Designing a minibinder against an exposed strand edge on a Brevibacillus substrate-binding domain protein

How do you cover a surface that is greasy and charged at once? Exposed strands offer backbone groups for a binder strand to pair with, but their side chains alternate between oily residues, which want to be buried, and charged ones, which want a partner or water. The target is a substrate-binding domain-containing protein from Brevibacillus invocatus, possibly one domain of it, and the binder is a 68-residue minibinder. All structures and effects below are computed by a prediction model, not measured, and real binding may differ.

Target sequence: MELKVLTGFSKEVYKSVYNQDVHVGFVRGDYKWADRKLLLFEESICVVSKDAVDLQELPNLPRIDYETDPLFLALLENWWTGHYAQPPMVGMEVDKADTCTEMVANGLGYAILPRFVLKGKEHLFTQALTDKHGKTIEQSAALVARCFGHHGDQHFSGRKKLVDSPILSKYRIGRDRHIAWLAHDD

Starting binder sequence: MIIRFSIDPNDKEARRKLIKAATDLIFRFLEDGEGSMAIRLELDDEDLDEIIDEFLDYLFERSKKRKN

Structure prediction before any mutation:
């Protein structure tokens, strides 16, 4: 028995599960998914700064951006345009969310980050994003999988068929040769 | 990143421990904001269905305990 874990952005993981390149995807964001989906947890999205900031002043403060999933970027843009008429003043762009937290800690600007990136960084000031109704904006983490039951005549052994499970789905897994990522020397 | 777990699927204790450890690792990756991940299981088809069911059962139980 061998289990291989591959990491990536949610859009690429959704695509890989849809294309049957992998069996199960663990994703963030509310991507449309017509097949098996199990909610794992939710997390708030926060404005993060070295010192307390007035959210009304965000357009006048330097923002640090980072590479992340397109759906998360769309969420941030939608939130921003719902609260401010001015564009954000982006003073820095980095490649990873964790690097972004280090730049914030050094006083180079604020960032907008998922709350769990901030684990172990309690010295930073955080303020949750809210929608126009005052409800906290959250991002879901979910398991997604694709059911192969449309091929009709095949039945999975085990407790339940994928289509019949009310909460958990038993996935139909193809016999196709798996493309394995080989760990070399890392 | 590639992470490999290798056990004898007939050793039920090792299998249960692996599934638990893999579940805990996955939630830690998701909680730490590492982005998204995909899982590929490499077994024969009979064992695969049973292992996936066990894995989903542990994931479901872990998700019930997780509150944000």
């Amino acid at each position: 028995m061998e289990l291989k874990v591959l990491t990536g952005f949610s859009k690429e993981v959704y695509k890989s599960v849809y294309n049957q390149d992998v069996h199960v995807g663990f994703v963030r964001g509310d991507y449309k998914w017509a097949d098996r989906k199990l909610l794992l947890f939710e997390e708030s999205i926060c404005v993060v700064s070295k010192d307390a900031v007035d959210l009304q002043e965000l357009p006048n403060l330097p923002r640090i951006d980072y590479e992340t999933d397109p759906l998360f970027l769309a969420l941030l843009e939608n939130w921003w345009t719902g609260h401010y008429a001015q564009p954000p003043m982006v003073g820095m762009e980095v490649d990873k969310a964790d690097t972004c937290t280090e730049m914030v800690a050094n006083g180079l600007g604020y960032a907008i980050l998922p709350r769990f990136v901030l684990k172990g960084k309690e010295h930073l000031f955080t303020q949750a994003l809210t929608d126009k109704h005052g409800k906290t904006i959250e991002q879901s983490a979910a398991l997604v999988a694709r059911c192969f039951g449309h091929h009709g005549d095949q039945h999975f052994s085990g407790r339940k068929k994928l289509v019949d499970s009310p909460i958990l789905s038993k996935y139909r897994i193809g016999r196709d040769r798996h493309i394995a990522w080989l760990a070399h020397d890392d | 990143m590639i992470i490999r777990f290798s056990i004898d699927p007939n050793d039920k204790e090792a299998r249960r421990k692996l599934i638990k450890a893999a579940t805990d690792l996955i939630f830690r990756f998701l909680e730490d904001g590492e982005g998204s991940m995909a899982i590929r299981l490499e077994l024969d088809d009979e064992d695969l269905d049973e292992i996936i069911d066990e894995f989903l059962d542990y994931l479901f139980e872990r998700s019930k305990k997780r509150k944000n």

The target's strands near Met1 to Gly8 and His23 to Arg28 mix Leu, Val and Phe with Glu2, Lys4 and Arg28. The binder has two strands and two helices. At the start, the model finds no reliable placement for it. Each variant below is built on the incumbent, the best design so far.

1. This variant puts aspartate in place of Glu34, tyrosine in place of Met37 and tryptophan in place of Arg40. It is expected to make little difference, so the starting design remains the incumbent. Residue 34 is in a loop, and 37 and 40 are in the binder's second strand. None has a trustworthy contact before or after, so the model offers nothing to explain, even for a swap as large as arginine to tryptophan.

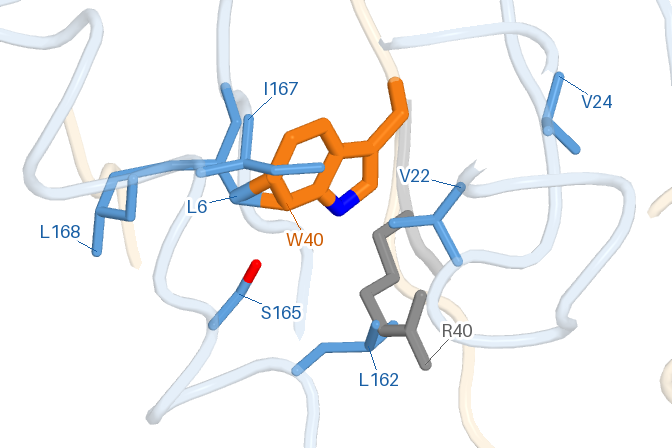
Close-up of tryptophan in place of binder Arg40, with the old binder laid onto the new pose; old side chain gray, new one orange, target residues blue, including Leu6, Val22 and Leu162. Only one of the repeated predictions is pictured each time, with dashes for its possible hydrogen bonds; the description keeps to bonds found in a majority of the models.

2. Here glycine replaces Ile2 in the first strand, while glycine replaces Leu41 and arginine replaces Glu42 in the second. The predicted effect is close to neutral, and the incumbent stays. The new residues only graze the target: Gly2 near Val5 and Leu6, Gly41 near Glu2 and His23, Arg42 near Met1. Glycine has no side chain to bury, which probably limits what the first two can add.

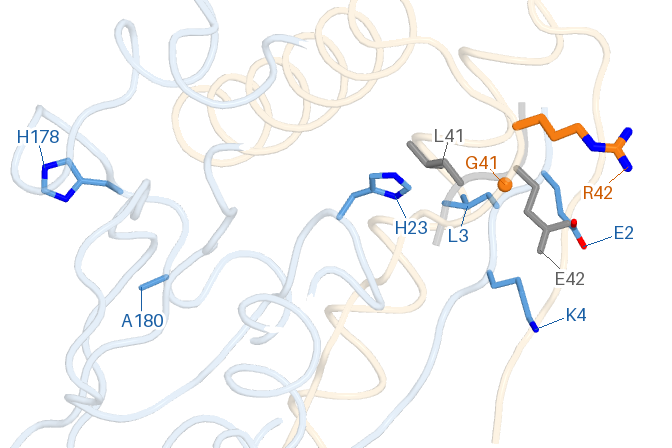
Close-up of arginine in place of binder Glu42 and glycine in place of Leu41, with target residues including Glu2, Lys4 and His23.

3. The mutations are histidine in place of Gly33, leucine in place of Ile39 and glycine in place of Arg66. No real change is expected, and the incumbent is kept. These sit in a loop, the second strand and the second helix. No contact is reliable in either design, so this is no verdict on leucine against isoleucine at 39.

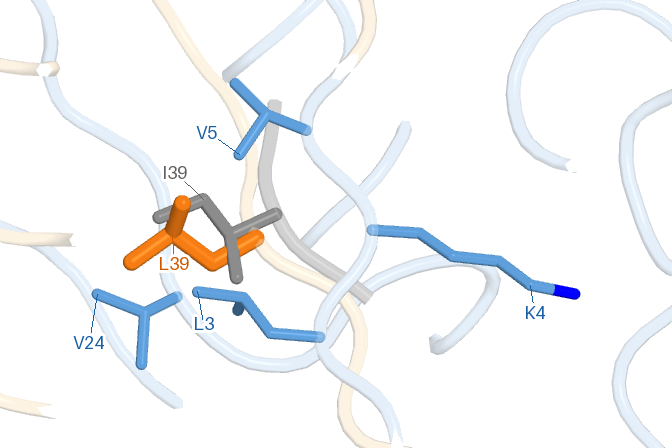
Close-up of leucine in place of binder Ile39, with the old binder laid onto the new pose and target Leu3, Lys4, Val5 and Val24 drawn.

4. Tyrosine goes in place of Phe5, glutamate in place of Asp32 and aspartate in place of Gly33. Again the predicted effect is negligible, and the incumbent is unchanged. Residue 5 is in the first strand, 32 near the end of the first helix and 33 in the loop after it. With no dependable placement, the contacts cannot say whether tyrosine's added hydroxyl matters.

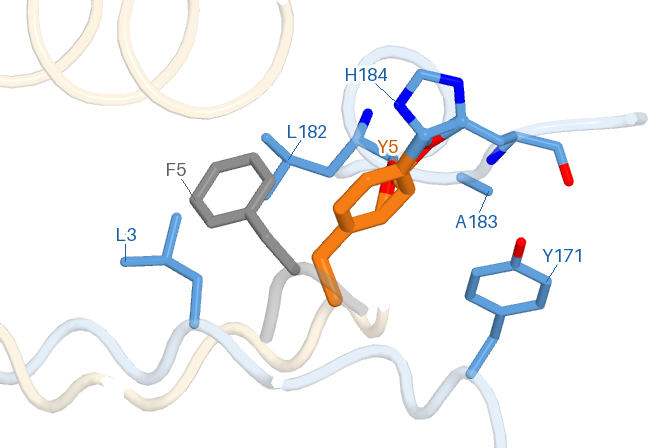
Close-up of tyrosine in place of binder Phe5, with the old binder laid onto the new pose and target residues including Leu3, Tyr171 and Leu182.

5. Arginine replaces Lys17 in the first helix, and tyrosine replaces Asp49 in the second. This pair is expected to help, and it becomes the incumbent. Tyr49 now packs against the target's Phe148, whereas Arg17 finds no lasting partner. An aromatic ring beside another aromatic is a plausible gain over a small acid, though the two mutations were not tested apart.

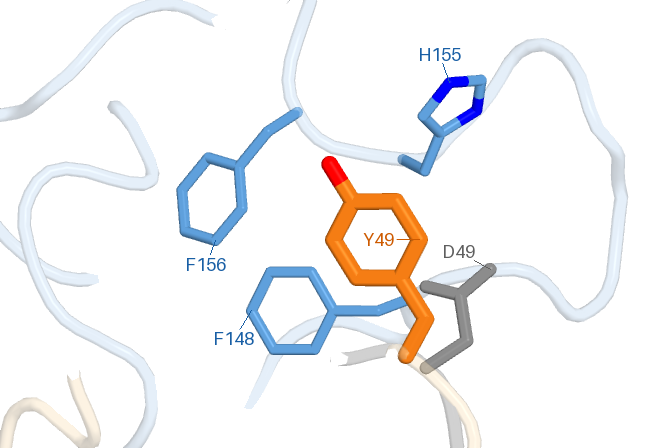
Close-up of tyrosine in place of binder Asp49, with the old binder laid onto the new pose and target Phe148, His155 and Phe156 drawn.

6. Next come glutamate in place of Ile2, glutamine in place of Glu34 and valine in place of Met37. The predicted effect is positive, and the variant takes over as incumbent. The binder's first strand slides along the target: Met1 pairs with Thr7 instead of Val5, and Ile3 with Val5 instead of Leu3. Glu2 moves from target Glu2 and Lys4 to Leu6. Val37 keeps its backbone pairing and packing with Phe26 but loses Val5, and Gln34 gives up only faint contacts. The new strand register may matter more than any one side chain, but the three mutations cannot be separated.

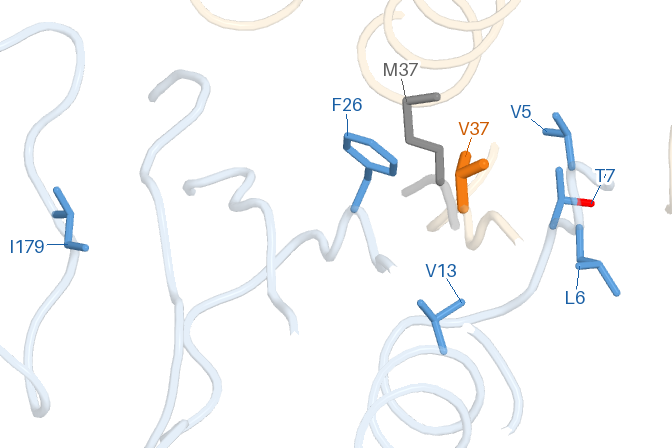
Close-up of valine in place of binder Met37, with target residues including Val5, Thr7 and Phe26.

7. This variant has isoleucine in place of Glu2, threonine in place of Arg40 and alanine in place of Asp47. It is expected to hurt, so the incumbent holds. Arg40's side chain had hydrogen-bonded to the backbone of target Asp21. Thr40 loses that bond, though it keeps the backbone pairing with Lys4 and packs on Lys4 and Val22. Threonine is probably too short to reach. Ile2 still packs on Leu6, and loop residue 47 has no steady contact either way.

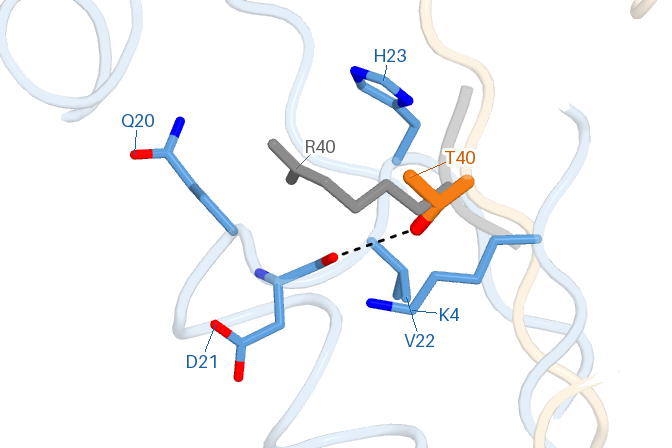
Close-up of threonine in place of binder Arg40, with target residues including Lys4, Asp21 and Val22.

8. Methionine replaces Ile26 and proline replaces Phe27, both in the first helix, and alanine replaces Gly35 in the following loop. The predicted effect is strongly negative, and the incumbent survives. Before, Ile26 packed on target Phe26, and Phe27 on Leu40 and Phe41; afterward the model has no reliable placement at all. Proline disrupts helices, so it is the likeliest culprit, but it was not tested alone.

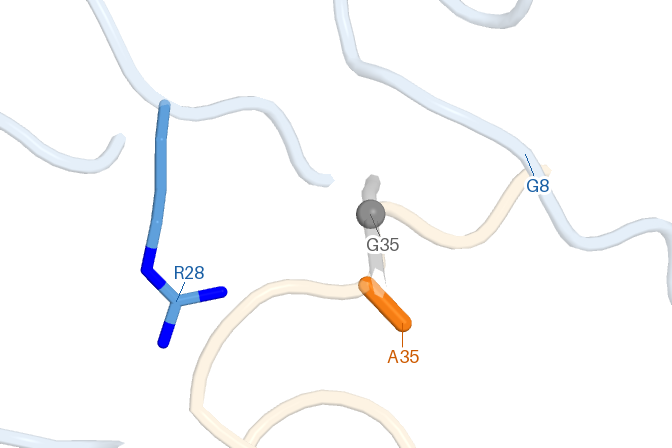
Close-up of alanine in place of binder Gly35, with target Gly8 and Arg28 drawn.

9. Methionine stands in place of Ser6, glutamine in place of Leu41 and threonine in place of Tyr49. The model expects this to hurt, and the incumbent stays. Leu41 had packed on target Leu3; Gln41 packs on His23 instead, a polar side chain where an oily one had an oily partner. Tyr49 had packed on Ser165 and hydrogen-bonded to the backbone of Asp164 and Ser165, while the smaller Thr49 only packs on Ile167. Met6 does gain packing on target Glu2.

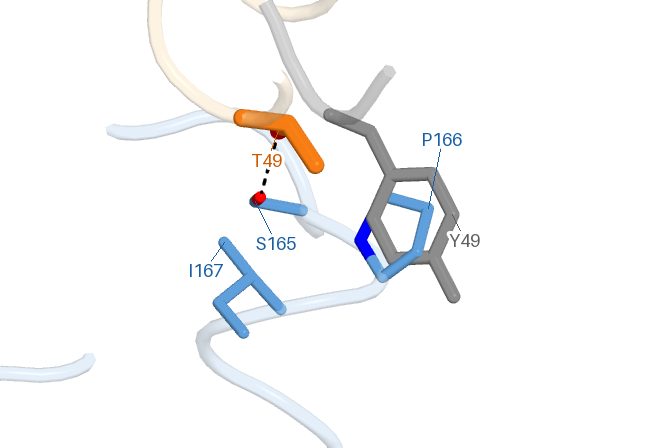
Close-up of threonine in place of binder Tyr49, with the old binder laid onto the new pose and target Ser165, Pro166 and Ile167 drawn.

10. Here isoleucine replaces Ala38, glycine replaces Ile39 and glutamate replaces Asp45. A large loss is predicted, and the incumbent is retained. Ala38 had paired with the backbone of target Leu6 and packed on Val22. Ile39 had paired with His23 and Val24 while packing on Leu3, Val24 and Phe26. The variant has no dependable placement. Glycine removes a central oily side chain, and isoleucine may be too bulky for alanine's spot; the data do not divide the blame.

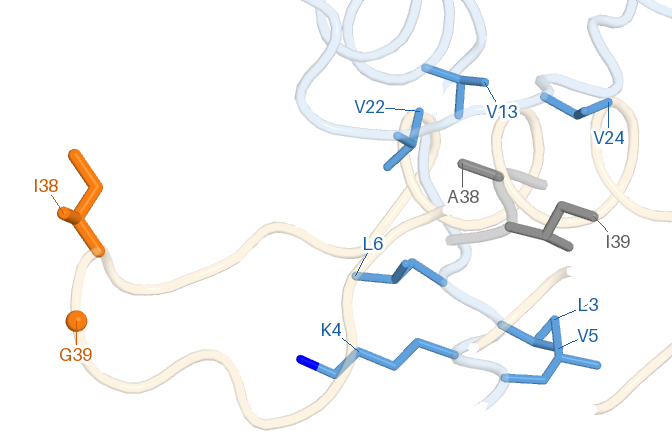
Close-up of glycine in place of binder Ile39 and isoleucine in place of Ala38, with the variant laid onto the earlier design's pose and target residues including Leu3, Leu6 and Val24.

11. The first helix gets alanine in place of Ile26, the second strand lysine in place of Arg40, and the loop after it serine in place of Leu43. This is expected to help by a wide margin, and it becomes the incumbent. Ala26 still packs on target Phe26, Lys40 keeps its backbone pairing with Lys4 while losing the side-chain hydrogen bond to Asp21, and Ser43 now packs on Met1. The pose also shifts, bringing binder Ala22 onto Leu3 and Leu25 onto Val5. A smaller residue at 26 may let the helix settle better, though the three mutations came together.

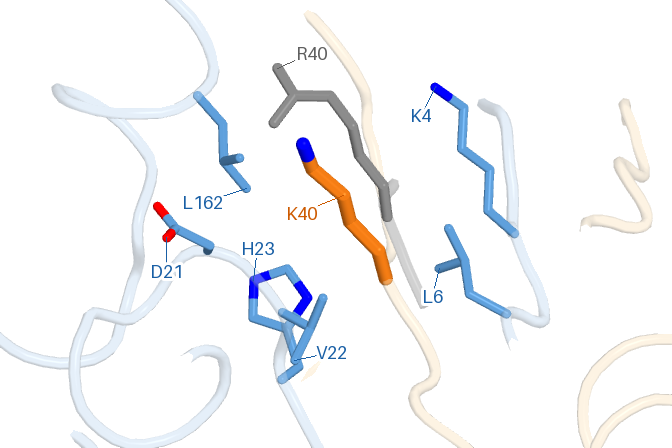
Close-up of lysine in place of binder Arg40, with the old binder laid onto the new pose and target residues including Lys4, Asp21 and Val22.

12. All three mutations are in the second strand: glutamate in place of Ser36, isoleucine in place of Val37 and isoleucine in place of Leu41. The predicted effect is negative and large, so the incumbent remains. That is surprising from the contacts alone. Glu36 keeps its backbone pairing with target Gly8 and adds a salt bridge to Arg28, and Ile37 adds packing on Val5. Ile41 does lose Leu3, and binder Phe29 loses Val5, but these seem too little to explain the drop.

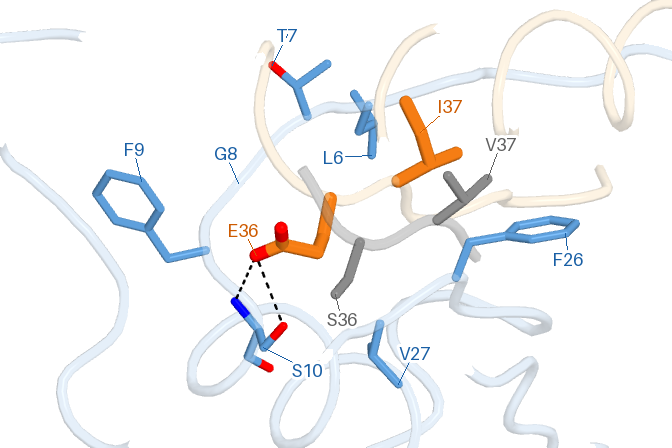
Close-up of glutamate in place of binder Ser36 and isoleucine in place of Val37, with target residues including Gly8, Ser10 and Phe26.

13. Histidine takes the place of Arg4, tryptophan that of Phe27 and leucine that of Phe29. Overall the change is expected to be neutral, and the incumbent carries on. His4 gives up a salt bridge with target Glu2, but also an arginine held close to the like-charged Lys4. Trp27 keeps Phe26 and Leu40 and adds Phe41, whereas Leu29 keeps Thr7 and loses Val5. Gains and losses plausibly cancel.

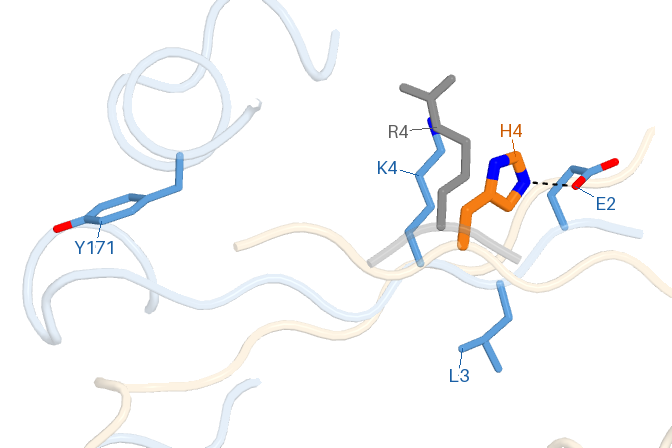
Close-up of histidine in place of binder Arg4, with target Glu2, Leu3, Lys4 and Tyr171 drawn.

14. Leucine replaces Glu2, isoleucine replaces Ala22 and tyrosine replaces Phe29. The predicted effect is negative, and the incumbent is not displaced. Leu2 makes only faint contact with target Val5 and Leu6, where Glu2 had packed on Leu6. Ile22 adds Val5 to its contact with Leu3, but the pose shifts, and binder Leu25 and Phe29 both lose Val5. The bulk added at 22 may be what moves the helix.

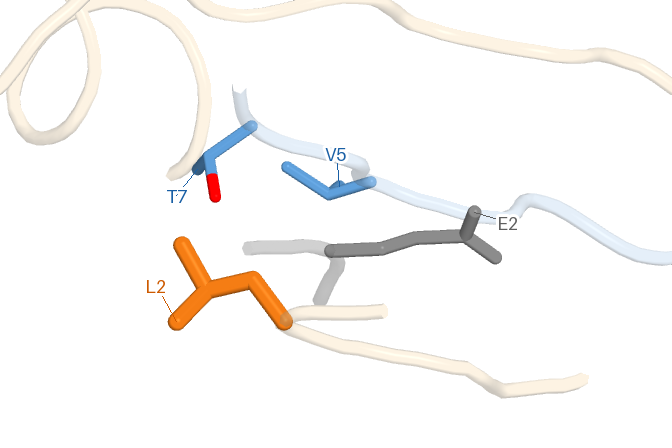
Close-up of leucine in place of binder Glu2, with the old binder laid onto the new pose and target Val5 and Thr7 drawn.

15. Isoleucine again replaces Ala22, now with glutamine in place of Asp44 and tryptophan in place of Phe55. This too is expected to hurt, and the incumbent stands. Ile22 trades target Leu3 for Val5, the pose shifts, and Leu25 again loses Val5. Gln44, being uncharged, cannot keep Asp44's salt bridge with Arg175. Trp55, in the second helix, exchanges Val24 for Leu3 and Phe26.

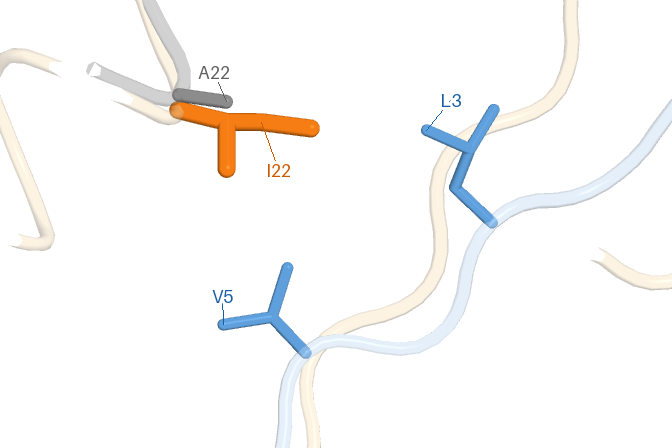
Close-up of isoleucine in place of binder Ala22, with the old binder laid onto the new pose and target Leu3 and Val5 drawn.

16. The mutations are leucine in place of Ile3, arginine in place of Ala21 and glutamate in place of Tyr49. The model expects them to help, and the variant becomes the incumbent. Leu3 keeps its backbone pairing with target Val5. Ala21, in the first helix, had no steady contact; Arg21 packs on Trp181 and Leu182 and forms a salt bridge with Asp185. Glu49 leaves Phe148 for His155 and Arg159, where an acid plausibly suits a basic neighbor. Arg21 adds the clearest new contacts, but its share of the gain is not isolated.

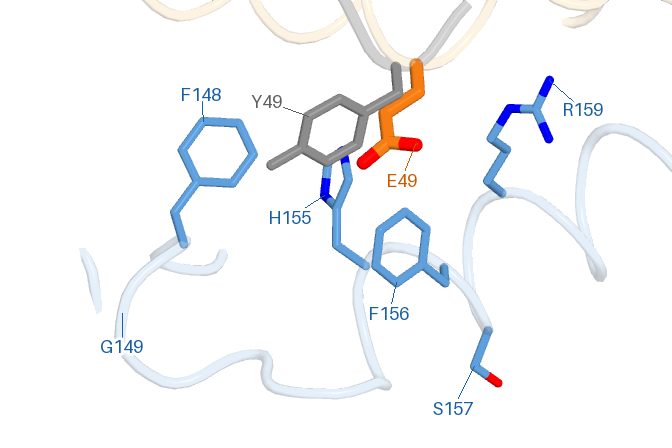
Close-up of glutamate in place of binder Tyr49, with target residues including Phe148, His155 and Arg159.

17. Glutamate goes in place of Ser6, lysine in place of Leu18 and glutamate in place of Asp44. The predicted effect is negative, and the incumbent is kept. Leu18, in the first helix, had packed on target Leu3 and Leu182; Lys18 has no steady contact, as expected when a charge replaces an oily side chain among leucines. Glu6 sits near the like-charged Glu2. Residue 44 touches nothing steadily in either design, and a new salt bridge from binder Glu2 to Lys4 does not make up the difference.

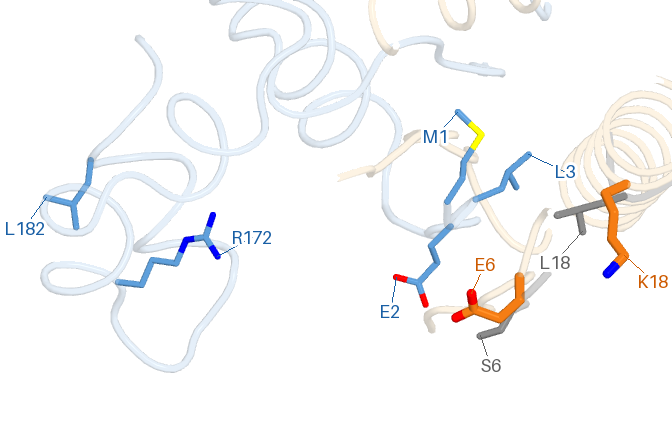
Close-up of glutamate in place of binder Ser6 and lysine in place of Leu18, with target residues including Glu2, Leu3 and Leu182.

18. Glutamate replaces both Leu41 in the second strand and Asp47 in the loop, and leucine replaces Asp57 in the second helix. A large loss is expected, and the incumbent stays in place. Glu41 still contacts target Leu3 and His23, but a charge is a poor match for leucine. Leu57 gains Ile167, and residue 47 has no steady contact before or after. The pose shifts, costing binder Ala22 its contact with Leu3 and Phe29 its contact with Val5. Which mutation drives this is unclear.

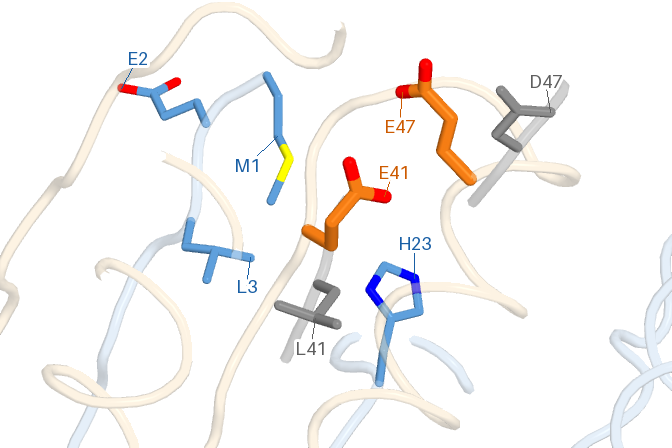
Close-up of glutamate in place of binder Leu41 and Asp47, with the old binder laid onto the new pose and target Met1, Glu2, Leu3 and His23 drawn.

The best design overall is therefore the sixteenth variant, predicted to be far better than the start and placed with confidence.

Final binder sequence: MELRFSIDPNDKEARRRLIKRATDLAFRFLEDGQGSVAIKLESDDEDLEEIIDEFLDYLFERSKKRKN

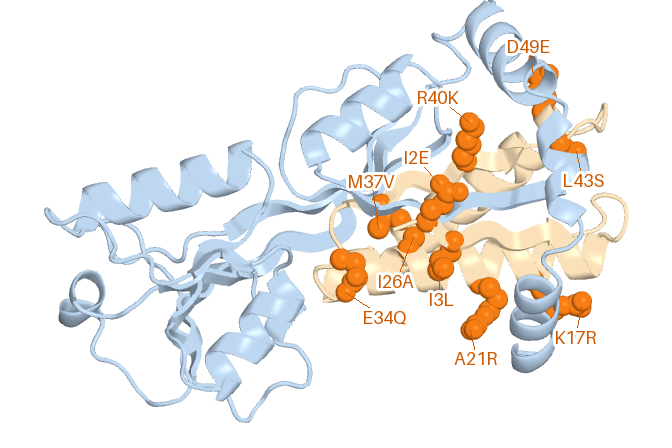
The whole final complex, with the target pale blue, the binder pale orange, and the side chains that differ from the start shown as orange spheres.

What does this target want from a binder? The predictions favor two strands that pair with its exposed backbone, binder residues 1 to 7 along target Met1 to Thr7, and 36 to 42 reaching both that strand and the one from His23 to Arg28. Oily side chains should fill the space between. Ile39 covers Leu3, Val24 and Phe26, and the variant that lost it fared far worse, though not from that change alone. Leu41 faces Leu3, and glutamine, isoleucine and glutamate there all came in losing combinations. Leu18 also looks best left oily.

The helix above the strands seems to need small residues at some points and large ones at others. Alanine at 26 came with a large predicted gain, and isoleucine at 22 appeared in two losing variants. Phe27 and Phe29 supply the bulk; tryptophan at 27 was tolerated in a neutral combination, while proline there came with a collapse.

Charge appears to pay at the rim, where it has a partner: Arg21 with Asp185, Glu42 with Lys4, and perhaps Glu49 near Arg159. At position 40, lysine is favored over threonine, within mixed sets of mutations. Avoid charges facing leucines, an acid at position 6 near target Glu2, and proline or added bulk in the packed helix. Finally, a new contact is no guarantee: the twelfth variant gained a salt bridge and was still expected to be much worse.